The target is a GIY-YIG domain-containing protein from Bacillota: MKQEGHSPKGTPFYCCQEFIYRKGRISMNYTYILTCADGTFYCGWTNDLDKRLKVHNQGKGAKYTKPRRPVVLSYYEAFETKQEAMSREYAIKHMSRAEKEHLIKKTGFQRTS

The starting antibody Fv, numbered sequentially along each chain: VH: EVQLQQSGAELVKPGASVKLSCTASGFSTISYYLHWVKQRPEKGLEWIGRIVPYNGDTKYDPKFQDKATITADTSSNTAYLQLSSLTSEDTAVYYCAGQDGTSLDYWGQGTTLTVSS VL: DIQMTQSPASLSASVGETVTITCRASGNINKFLAWYQQKQGKSPQLLVYNANSLEDGVPSRFSGSGSGTQYSLKINSLQPEDFGSYYCQHNVGGRFTFGGGTKLEIK

This is the structural model for those sequences.
């Protein structure tokens, strides 16, 4: 990961494997924000954050992120259903840049100067 | 400048229904979720459920699935909690709360519901 | 759904003491945990989000910690205004489940 986070605690990837129970597998669905190399944001959803971030940085994630690599995970939320994750993605996509910056700051995910 | 203003206290009889309201200001109507939380006298907080205002989707704690109905009117930035078949166990303060990211950052003042014969 | 067990249920302490309140989750909640303070007669207020991030305006004597299933709120150098109730809450899977609460009385 090359992106410097904007949060004092910048802990970009602690999330995905910790929800898996020993006897039953609970698959979570995530809504996420990436900070691109040009400072713009990309919002998406996935059922596997670690894999999705790798795919974006390999240039196979989205047309928007390909020329804007490297991308850094700056925000995420976890949901029981993909419908919830998709609804949250829609909500976040309608946020202004200032609103997205606020959301990212609130998570403590991003390292900031 | 996010503010949540709740409707006034209610005194109702057992078996009736009641509809409480919460009006938001300073929120984006697309980007925010509203939650309802119950607190019985001298008891803790219980999450009832939440609504996604722009599409009306709801999620409830199973304890409240058959008791509570959450709705919203985006034109007035108002969410509602309807409680049915009221009993003395429904006597409580009911809070609405606004989700900011992954936490409930904004809280209304609470509405006291008293269910008494 | 993931349950929260909060302890202690009540606590008495003197001004200047340090206290710790704990929450245990029945499953891994991956730091998706918040702490709230509720003063008597008032609405809850957010203190800590994502386990260890302080909400703006919250005094630095408050701190959150933990991971996995075990989380704590620590209050250093208790002040008279810290009297009230404290609640943890997870938000995993879009569910917002509260712990049972801790009533903090200051002597």
């Amino acid at each position: 990961m090359k992106q410097e986070g904007h949060s004092p605690k910048g802990t970009p990837f602690y999330c995905c494997q910790e929800f898996i129970y020993r006897k039953g597998r609970i698959s979570m669905n995530y809504t996420y924000i990436l900070t691109c190399a040009d400072g713009t944001f990309y919002c998406g959803w996935t059922n596997d954050l670690d894999k999705r971030l790798k795919v974006h940085n390999q240039g196979k994630g989205a047309k928007y992120t390909k020329p804007r690599r490297p991308v850094v995970l700056s925000y995420y939320e976890a949901f029981e259903t993909k419908q919830e994750a998709m609804s949250r993605e829609y909500a976040i996509k309608h946020m202004s840049r200032a609103e997205k910056e606020h959301l990212i700051k609130k998570t403590g995910f991003q390292r900031t100067s | 400048e996010v503010q949540l203003q709740q409707s006034g206290a209610e005194l109702v009889k057992p078996g009736a229904s009641v509809k409480l309201s919460c009006t938001a200001s300073g929120f984006s109507t697309i980007s925010y979720y509203l939650h309802w939380v119950k607190q019985r006298p001298e008891k803790g907080l219980e999450w009832i459920g939440r609504i996604v205002p722009y599409n009306g989707d709801t999620k409830y704690d199973p304890k409240f699935q058959d008791k509570a109905t959450i709705t919203a009117d985006t034109s007035s930035n108002t969410a509602y909690l309807q409680l049915s078949s009221l009993t003395s166990e429904d006597t409580a303060v009911y809070y609405c709360a606004g989700q900011d990211g992954t936490s409930l950052d904004y809280w209304g003042q609470g509405t006291t519901l008293t269910v008494s014969s | 759904d993931i349950q929260m067990t909060q302890s202690p249920a009540s606590l008495s302490a003197s001004v200047g003491e340090t206290v710790t309140i704990t929450c245990r989750a029945s499953g891994n909640i991956n730091k998706f945990l918040a702490w709230y303070q509720q003063k008597q007669g008032k609405s809850p207020q957010l203190l800590v989000y994502n386990a260890n991030s302080l909400e703006d305006g919250v005094p630095s004597r408050f701190s959150g910690s933990g991971s996995g299933t075990q989380y704590s709120l620590k209050i250093n150098s208790l002040q008279p205004e810290d009297f009230g109730s404290y609640y943890c809450q997870h938000n995993v899977g879009g569910r917002f489940t509260f712990g049972g609460g801790t009533k903090l009385e200051i002597k």

All structures here are computed rather than measured, so every effect on binding is a prediction.

Q: Round 1 tries VH D57R/K59R/Y106D. VH Asp57 grazes target Ser87, VH Lys59 forms salt bridges with target Glu80 and Glu84, and VH Tyr106 has no lasting contact. How do these swaps look for binding?

A: Poor; predicted binding deteriorates sharply, and the variant cannot be placed reliably on the target. Arginine keeps lysine's charge, so its bulkier tip or either other swap may be responsible.

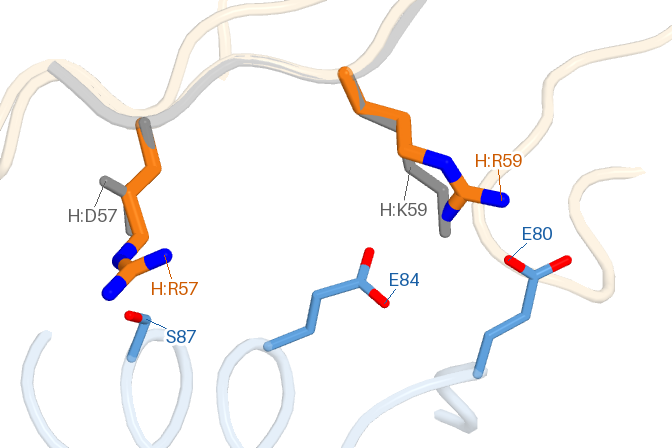
VH K59R/D57R overlaid on the earlier pose near target Glu80, Glu84 and Ser87, with old side chains gray, new ones orange and target residues blue. Here and below, any dashes link polar atoms that lie close in one sampled model; the text follows the consensus of the predictions, so the two can differ.

Q: Round 2 makes VH Y33W/D100E and VL G93P. VH Tyr33 rests on target Arg88, VH Asp100 hydrogen-bonds to target His102 and touches Lys106, and VL Gly93 skims the target around Ala78 to Glu80. True or false: the variant and the best design so far should bind about equally?

A: False; the variant is predicted to bind worse, and its contacts are uncertain. Proline may restrict a backbone that needs glycine's freedom, though the larger VH side chains could also fit badly.

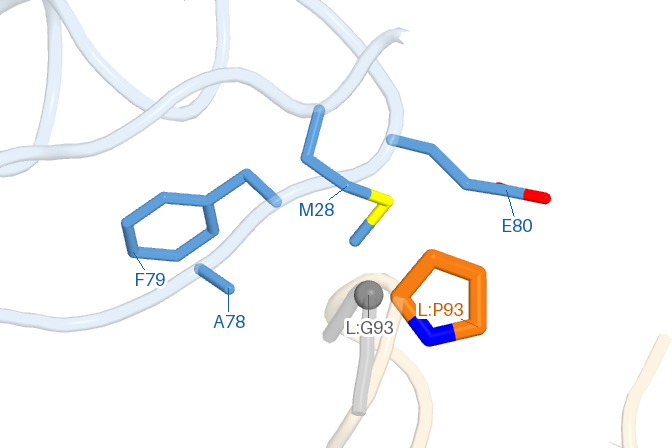
VL G93P beside target Met28, Ala78, Phe79 and Glu80.

Q: Round 3 combines VH S31L/D57S/S103W with VL N28K. VH Ser31 touches target Met95 and hydrogen-bonds through its backbone to Arg88. VH Asp57 and VL Asn28 brush target Ser87 and Phe19 respectively, while VH Ser103 has no regular partner. Does the variant hold on more tightly?

A: Seemingly not; its modelled grip loosens greatly, and no dependable arrangement emerges. Bulky replacements for small serines might crowd the VH loops.

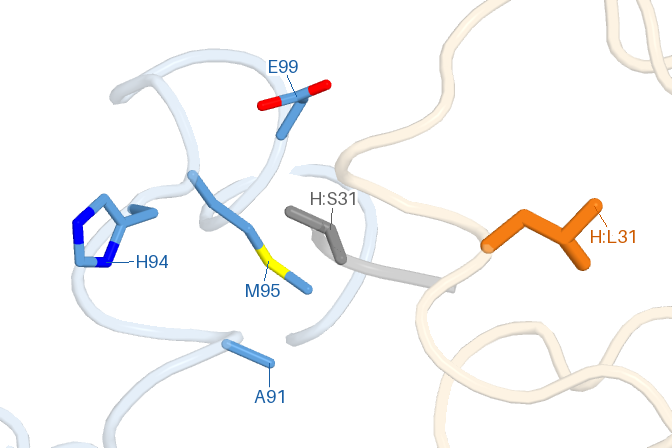
VH S31L overlaid on the earlier pose near target Ala91, His94 and Met95.

Q: Round 4 pairs VH I30L with VL G93D. VH Ile30 leans on target His94, and VL Gly93 lies near target Glu80 and Glu84. If made, would this variant lose grip?

A: Yes, a large loss is expected, with no clear docking position. Aspartate may be repelled by those glutamates, although leucine's different branching could also matter.

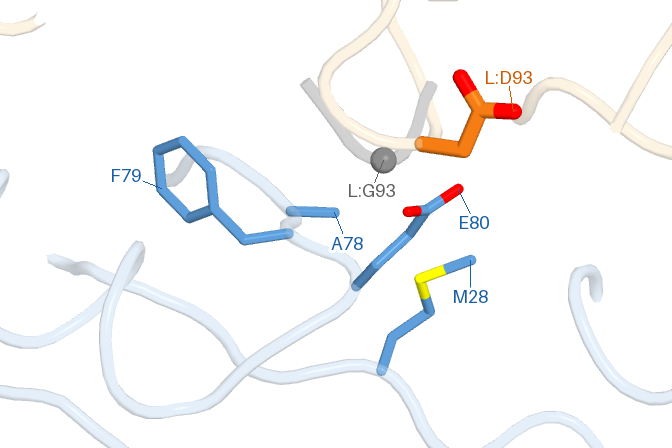
VL G93D overlaid on the earlier pose near target Ala78, Phe79 and Glu80.

Q: Round 5 tries VL S53Q/D56N. VL Ser53 just reaches target Gly108, and VL Asp56 makes no consistent contact. How does this look for binding?

A: Unremarkable, with predicted binding about unchanged. Neither new residue engages the target steadily, which probably explains why these polar swaps are tolerated. The starting design stays.

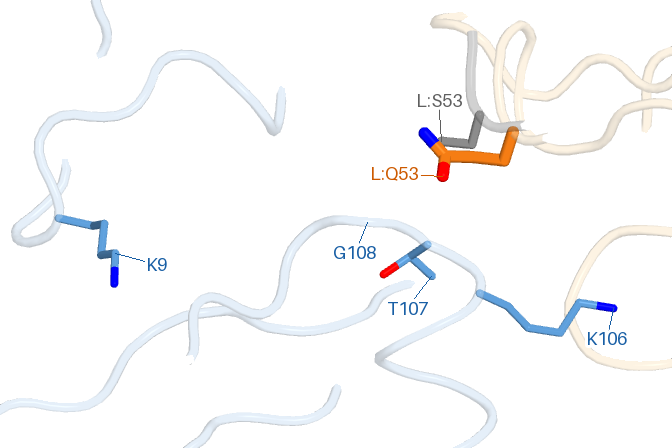
VL S53Q near target Lys106, Thr107 and Gly108.

Q: Round 6 brings VH D105E and VL G27A/E55Y/R95L. VH Asp105 and VL Glu55 form salt bridges with target Lys106, as VL Arg95 does with target Glu80; VL Gly27 has no stable contact. True or false: predicted binding stays about equal?

A: False; it is far worse, and the new contacts cannot be established. Removing charged partners for both target Lys106 and Glu80 is a plausible cause.

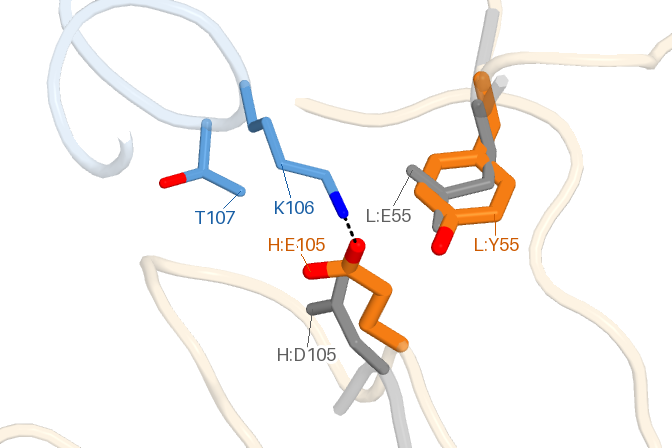
VH D105E and VL E55Y near target Lys106 and Thr107.

Q: Round 7 makes VH I30L/D100Q/L104A. VH Ile30 touches target His94, VH Asp100 meets target His102 and Lys106, and VH Leu104 lacks a steady target partner. Does the variant hold on more tightly?

A: Seemingly not; its computed grip loosens and its placement is uncertain. Alanine might leave the CDR-H3 loop less supported. VH I30L has now appeared in two losing variants, but never alone.

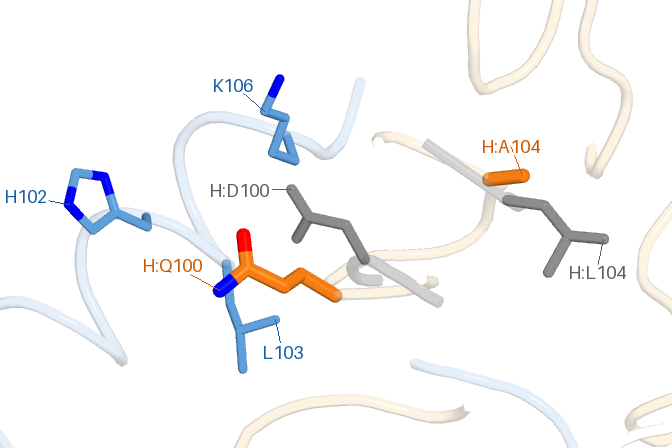
VH D100Q/L104A near target His102, Leu103 and Lys106.

Q: Round 8 joins VH G101H/S103T to VL F32W. VH Gly101 lightly contacts target Tyr75, Glu77, Arg88 and Leu103, VH Ser103 has no lasting contact, and VL Phe32 lies against target Phe19 and Tyr76. Would this variant lose grip?

A: Yes, its predicted grip loosens greatly, leaving no trustworthy picture of the complex. A glycine with so many neighbours may leave too little room for a histidine ring.

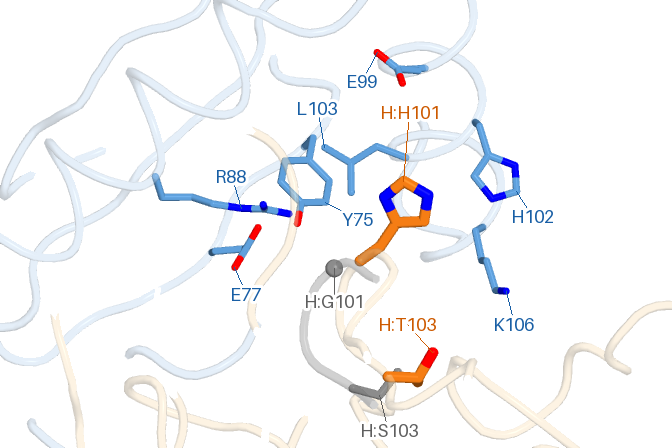
VH G101H/S103T among target Tyr75, Glu77, Arg88 and Leu103.

Q: Round 9 tries VH D100H with VL F32W. VH Asp100 hydrogen-bonds to target His102 and touches Lys106, while VL Phe32 meets target Phe19 and Tyr76. How does this pair look for binding?

A: Promising: predicted binding improves, and both swaps are carried forward. VH His100 nestles against target Met95, Glu99 and Leu103, its backbone hydrogen-bonding to Arg88. VL Trp32 covers target Tyr76, Glu77 and Ala78, although VL Tyr49 loses its hydrogen bond to target Lys106 and its contact with Thr107. The larger side chains may fill the interface better, but neither earns sole credit. The result also suggests that the VH swaps drove the loss in round 8.

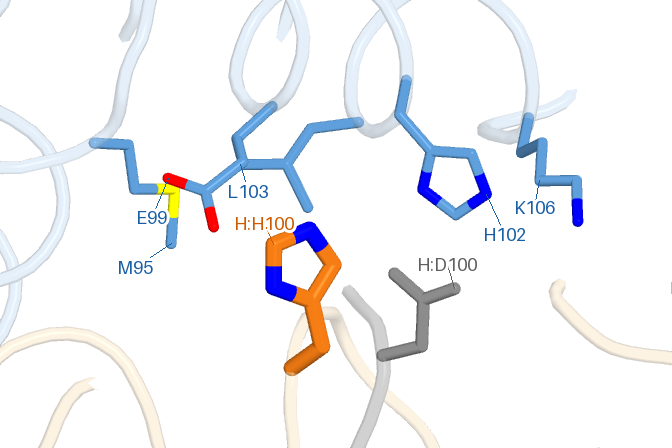
VH D100H near target Met95, Glu99, His102 and Leu103.

Q: Round 10 makes VH H100L/T102S and VL N52D/R95L. VH His100 contacts target Arg88, Met95, Glu99 and Leu103, VH Thr102 touches target Glu77, and VL Arg95 pairs with target Glu80. VL Asn52 has no regular partner. True or false: the variant should bind about as well as the best design so far?

A: False; it is predicted to bind far worse, without a settled position. As in round 6, VL R95L removes a salt bridge partner, a likely cost, and losing the histidine may add to it.

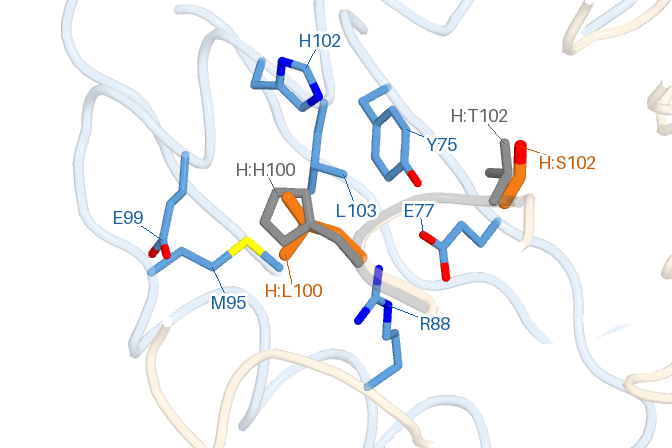
VH H100L/T102S near target Glu77, Arg88, Met95 and Leu103.

Q: Round 11 pairs VH N55G with VL G94N. VH Asn55 hydrogen-bonds to target Ser87, and VL Gly94 brushes target Ala78 and Phe79. Does the variant hold on more tightly?

A: Seemingly not; its modelled grip is much looser and its contacts are unresolved. One swap removes a hydrogen-bonding side chain while the other may crowd CDR-L3, so either could be the cause.

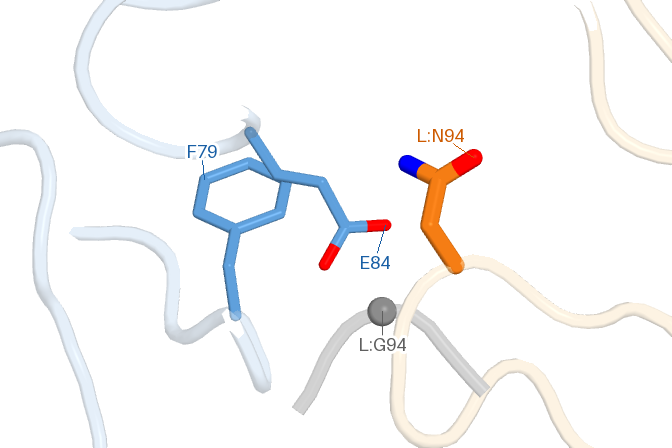
VL G94N near target Phe79 and Glu84.

Q: Round 12 tries VH L34M/V52L/Y54I. VH Tyr54 rests on target Tyr90, whereas VH Leu34 and Val52 make no steady target contact. Would this variant lose grip?

A: No, its grip is predicted to tighten greatly, and all three swaps are kept. VH Leu52 reaches target Ser87 and Ala91, and VH Ile54 fits against target Tyr90, Ala91 and His94, while VH Met34 stays out of contact. VH Ser31 gains a hydrogen bond to the target's Ala91 backbone and VH Tyr32 meets target Met95, though VH Ile30 leaves target Tyr90 and His94. Branched hydrophobic side chains of this size seem to suit the helix face, but their separate contributions are unknown.

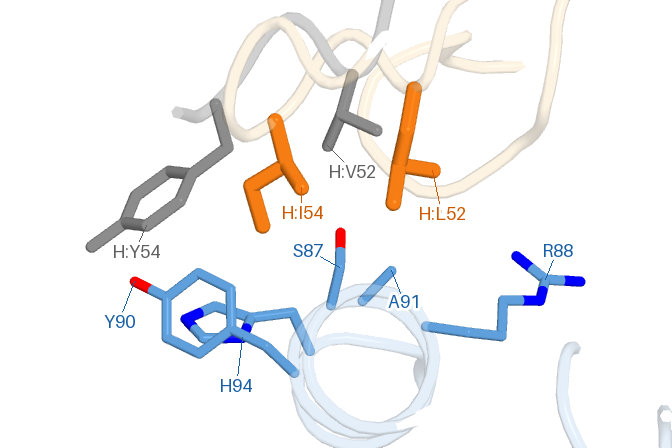
VH Y54I/V52L beside target Ser87, Tyr90, Ala91 and His94.

Q: Round 13 brings VH S31M/D105G and VL G93R. VH Ser31 hydrogen-bonds with target Arg88 and Ala91 and touches Met95, VH Asp105 pairs with target Lys106, and VL Gly93 bonds backbone to backbone with target Glu80. How does this look for binding?

A: Poor; computed binding deteriorates sharply. VH Met31 adds contact with target His94 but loses the hydrogen bond to Ala91, and VH Gly105 gives up the salt bridge. VL Arg93 presses on target Met28, Phe79 and Glu80 without the backbone bond. Extra packing apparently cannot replace these polar links.

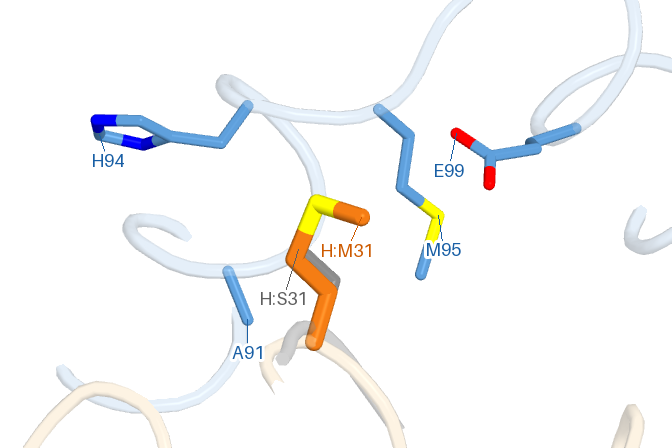
VH S31M near target Ala91, His94 and Met95.

Q: Round 14 makes VH Y32N/N55D and VL V92L/F96Y. VH Tyr32 touches target Met95 and hydrogen-bonds to Glu99, VH Asn55 bonds to target Ser87, and VL Val92 meets target Phe19. VL Phe96 has no lasting contact. True or false: predicted binding stays about equal?

A: False; it improves, and this becomes the best design so far. VL Leu92 spans target Phe19 and Met28, and VH Asp55 keeps the bond to target Ser87. VH Asn32 only grazes the target, and VL Tyr96 remains unengaged. Backbone hydrogen bonds appear from VH His100 to target His102 and from VL Gly93 to target Ala78, while VH Asp57 loses its bond to target Ser87. Leucine's longer reach and better seated loops may explain the gain, though no swap is isolated.

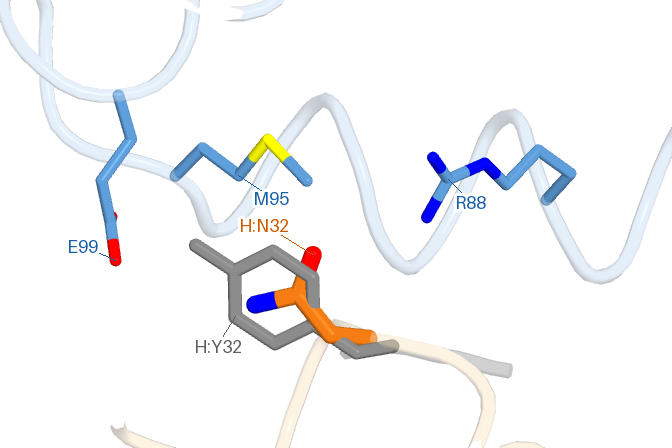
VH Y32N near target Arg88, Met95 and Glu99.

Q: Round 15 combines VH L52Y with VL Y49L/E55L/G93D. VH Leu52 lies on target Ser87 and Ala91. VL Tyr49, a framework residue, touches target Lys106, with which VL Glu55 forms a salt bridge. VL Gly93 bonds to the target backbone at Ala78 and Glu80. Does the variant hold on more tightly?

A: Seemingly not; its predicted grip loosens greatly, with no reliable fit. The swaps probably disturb several anchoring patches at once, and VL Asp93 may again be repelled by target Glu80.

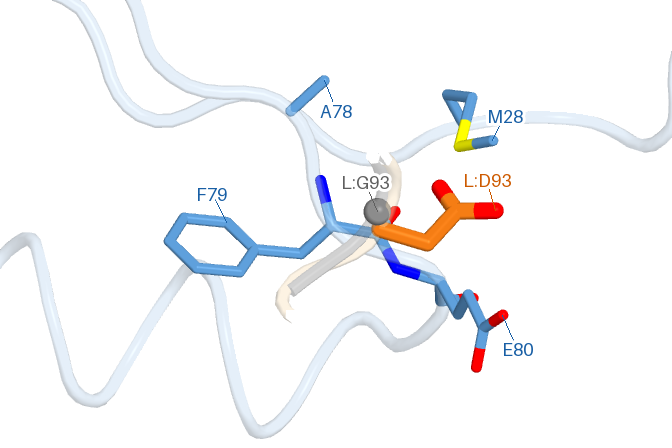
VL G93D overlaid on the earlier pose beside target Met28, Ala78, Phe79 and Glu80.

Q: Round 16 pairs VH I54Y with VL N91L. VH Ile54 contacts target Tyr90, Ala91 and His94, while VL Asn91 has no consistent target partner. Would this variant lose grip?

A: Yes, its grip is expected to loosen. The restored VH Tyr54 touches target Tyr90 and Ala91 but misses His94, VL Leu91 makes no steady contact, and CDR-H3 contacts shift. Isoleucine seems the better match for this helix, although the VL swap could act indirectly.

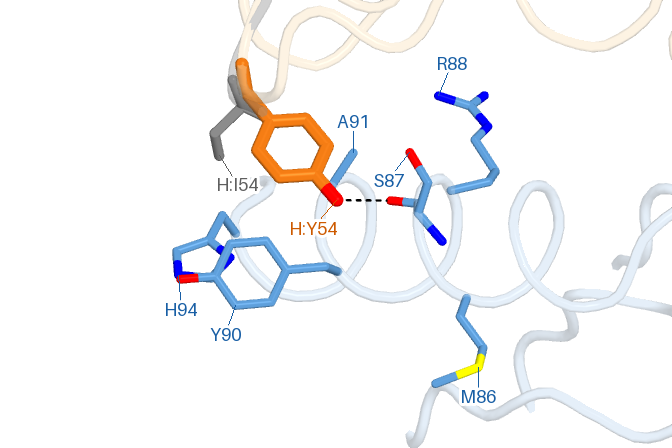
VH I54Y beside target Tyr90, Ala91 and His94.

Q: Round 17 tries VH Y33S with VL E55I. VH Tyr33 lies against target Phe79 and Arg88, and VL Glu55 forms a salt bridge with target Lys106. How does this look for binding?

A: Poor; predicted binding deteriorates. Neither new residue keeps hold of the target. VH His100 picks up target Lys106 and VH Thr102 moves from target Tyr75 to Glu77, but this apparently does not make up for the missing ring and charge.

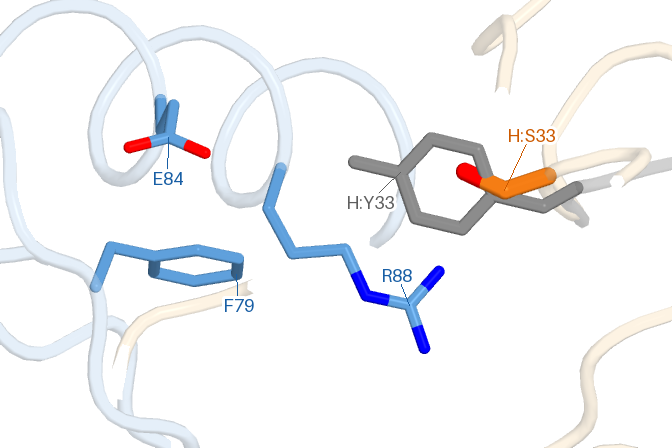
VH Y33S near target Phe79, Glu84 and Arg88.

The best design overall comes from round 14 and is predicted to bind far better than the start, with a confidently modelled interface. It carries VH Y32N/L34M/V52L/Y54I/N55D/D100H and VL F32W/V92L/F96Y.

Its sequence: VH: EVQLQQSGAELVKPGASVKLSCTASGFSTISNYMHWVKQRPEKGLEWIGRILPIDGDTKYDPKFQDKATITADTSSNTAYLQLSSLTSEDTAVYYCAGQHGTSLDYWGQGTTLTVSS VL: DIQMTQSPASLSASVGETVTITCRASGNINKWLAWYQQKQGKSPQLLVYNANSLEDGVPSRFSGSGSGTQYSLKINSLQPEDFGSYYCQHNLGGRYTFGGGTKLEIK

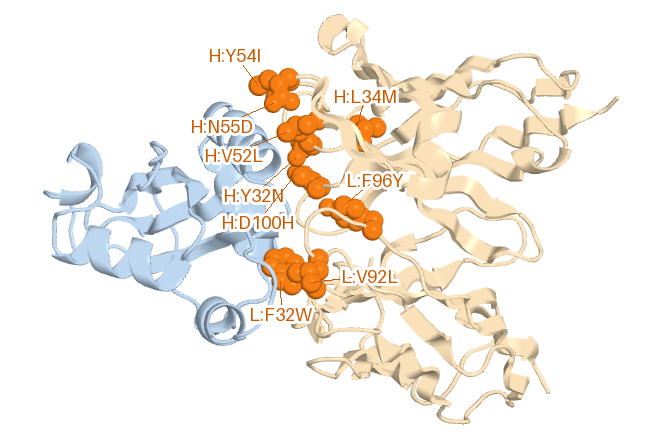
The final complex, with the target pale blue, the binder pale orange and side chains that differ from the start as orange spheres.

Against this target, the predictions favor close hydrophobic packing combined with matched charges. On the target helix from Ser87 to Met95, they favor branched aliphatic residues at VH 52 and 54, a small hydrogen-bonding serine at VH 31, a polar partner for target Ser87 at VH 55, and tyrosine at VH 33 against target Phe79 and Arg88. VH His100 suits target His102, while aromatic VL Trp32 and aliphatic VL Leu92 cover the target patch of Phe19, Met28 and Tyr76.

The favored charges are positive at VH Arg50, VH Lys59 and VL Arg95, facing target Glu80 and Glu84, and negative at VH Asp105 and VL Glu55, facing target Lys106. VL Gly93 lets the backbone bond directly to target Ala78 and Glu80.

The predictions argue against removing those salt bridges, enlarging VH Ser31, or replacing VL Gly93, VL Gly94 or VH Gly101. Because every round changes several residues, each single-position preference remains an inference.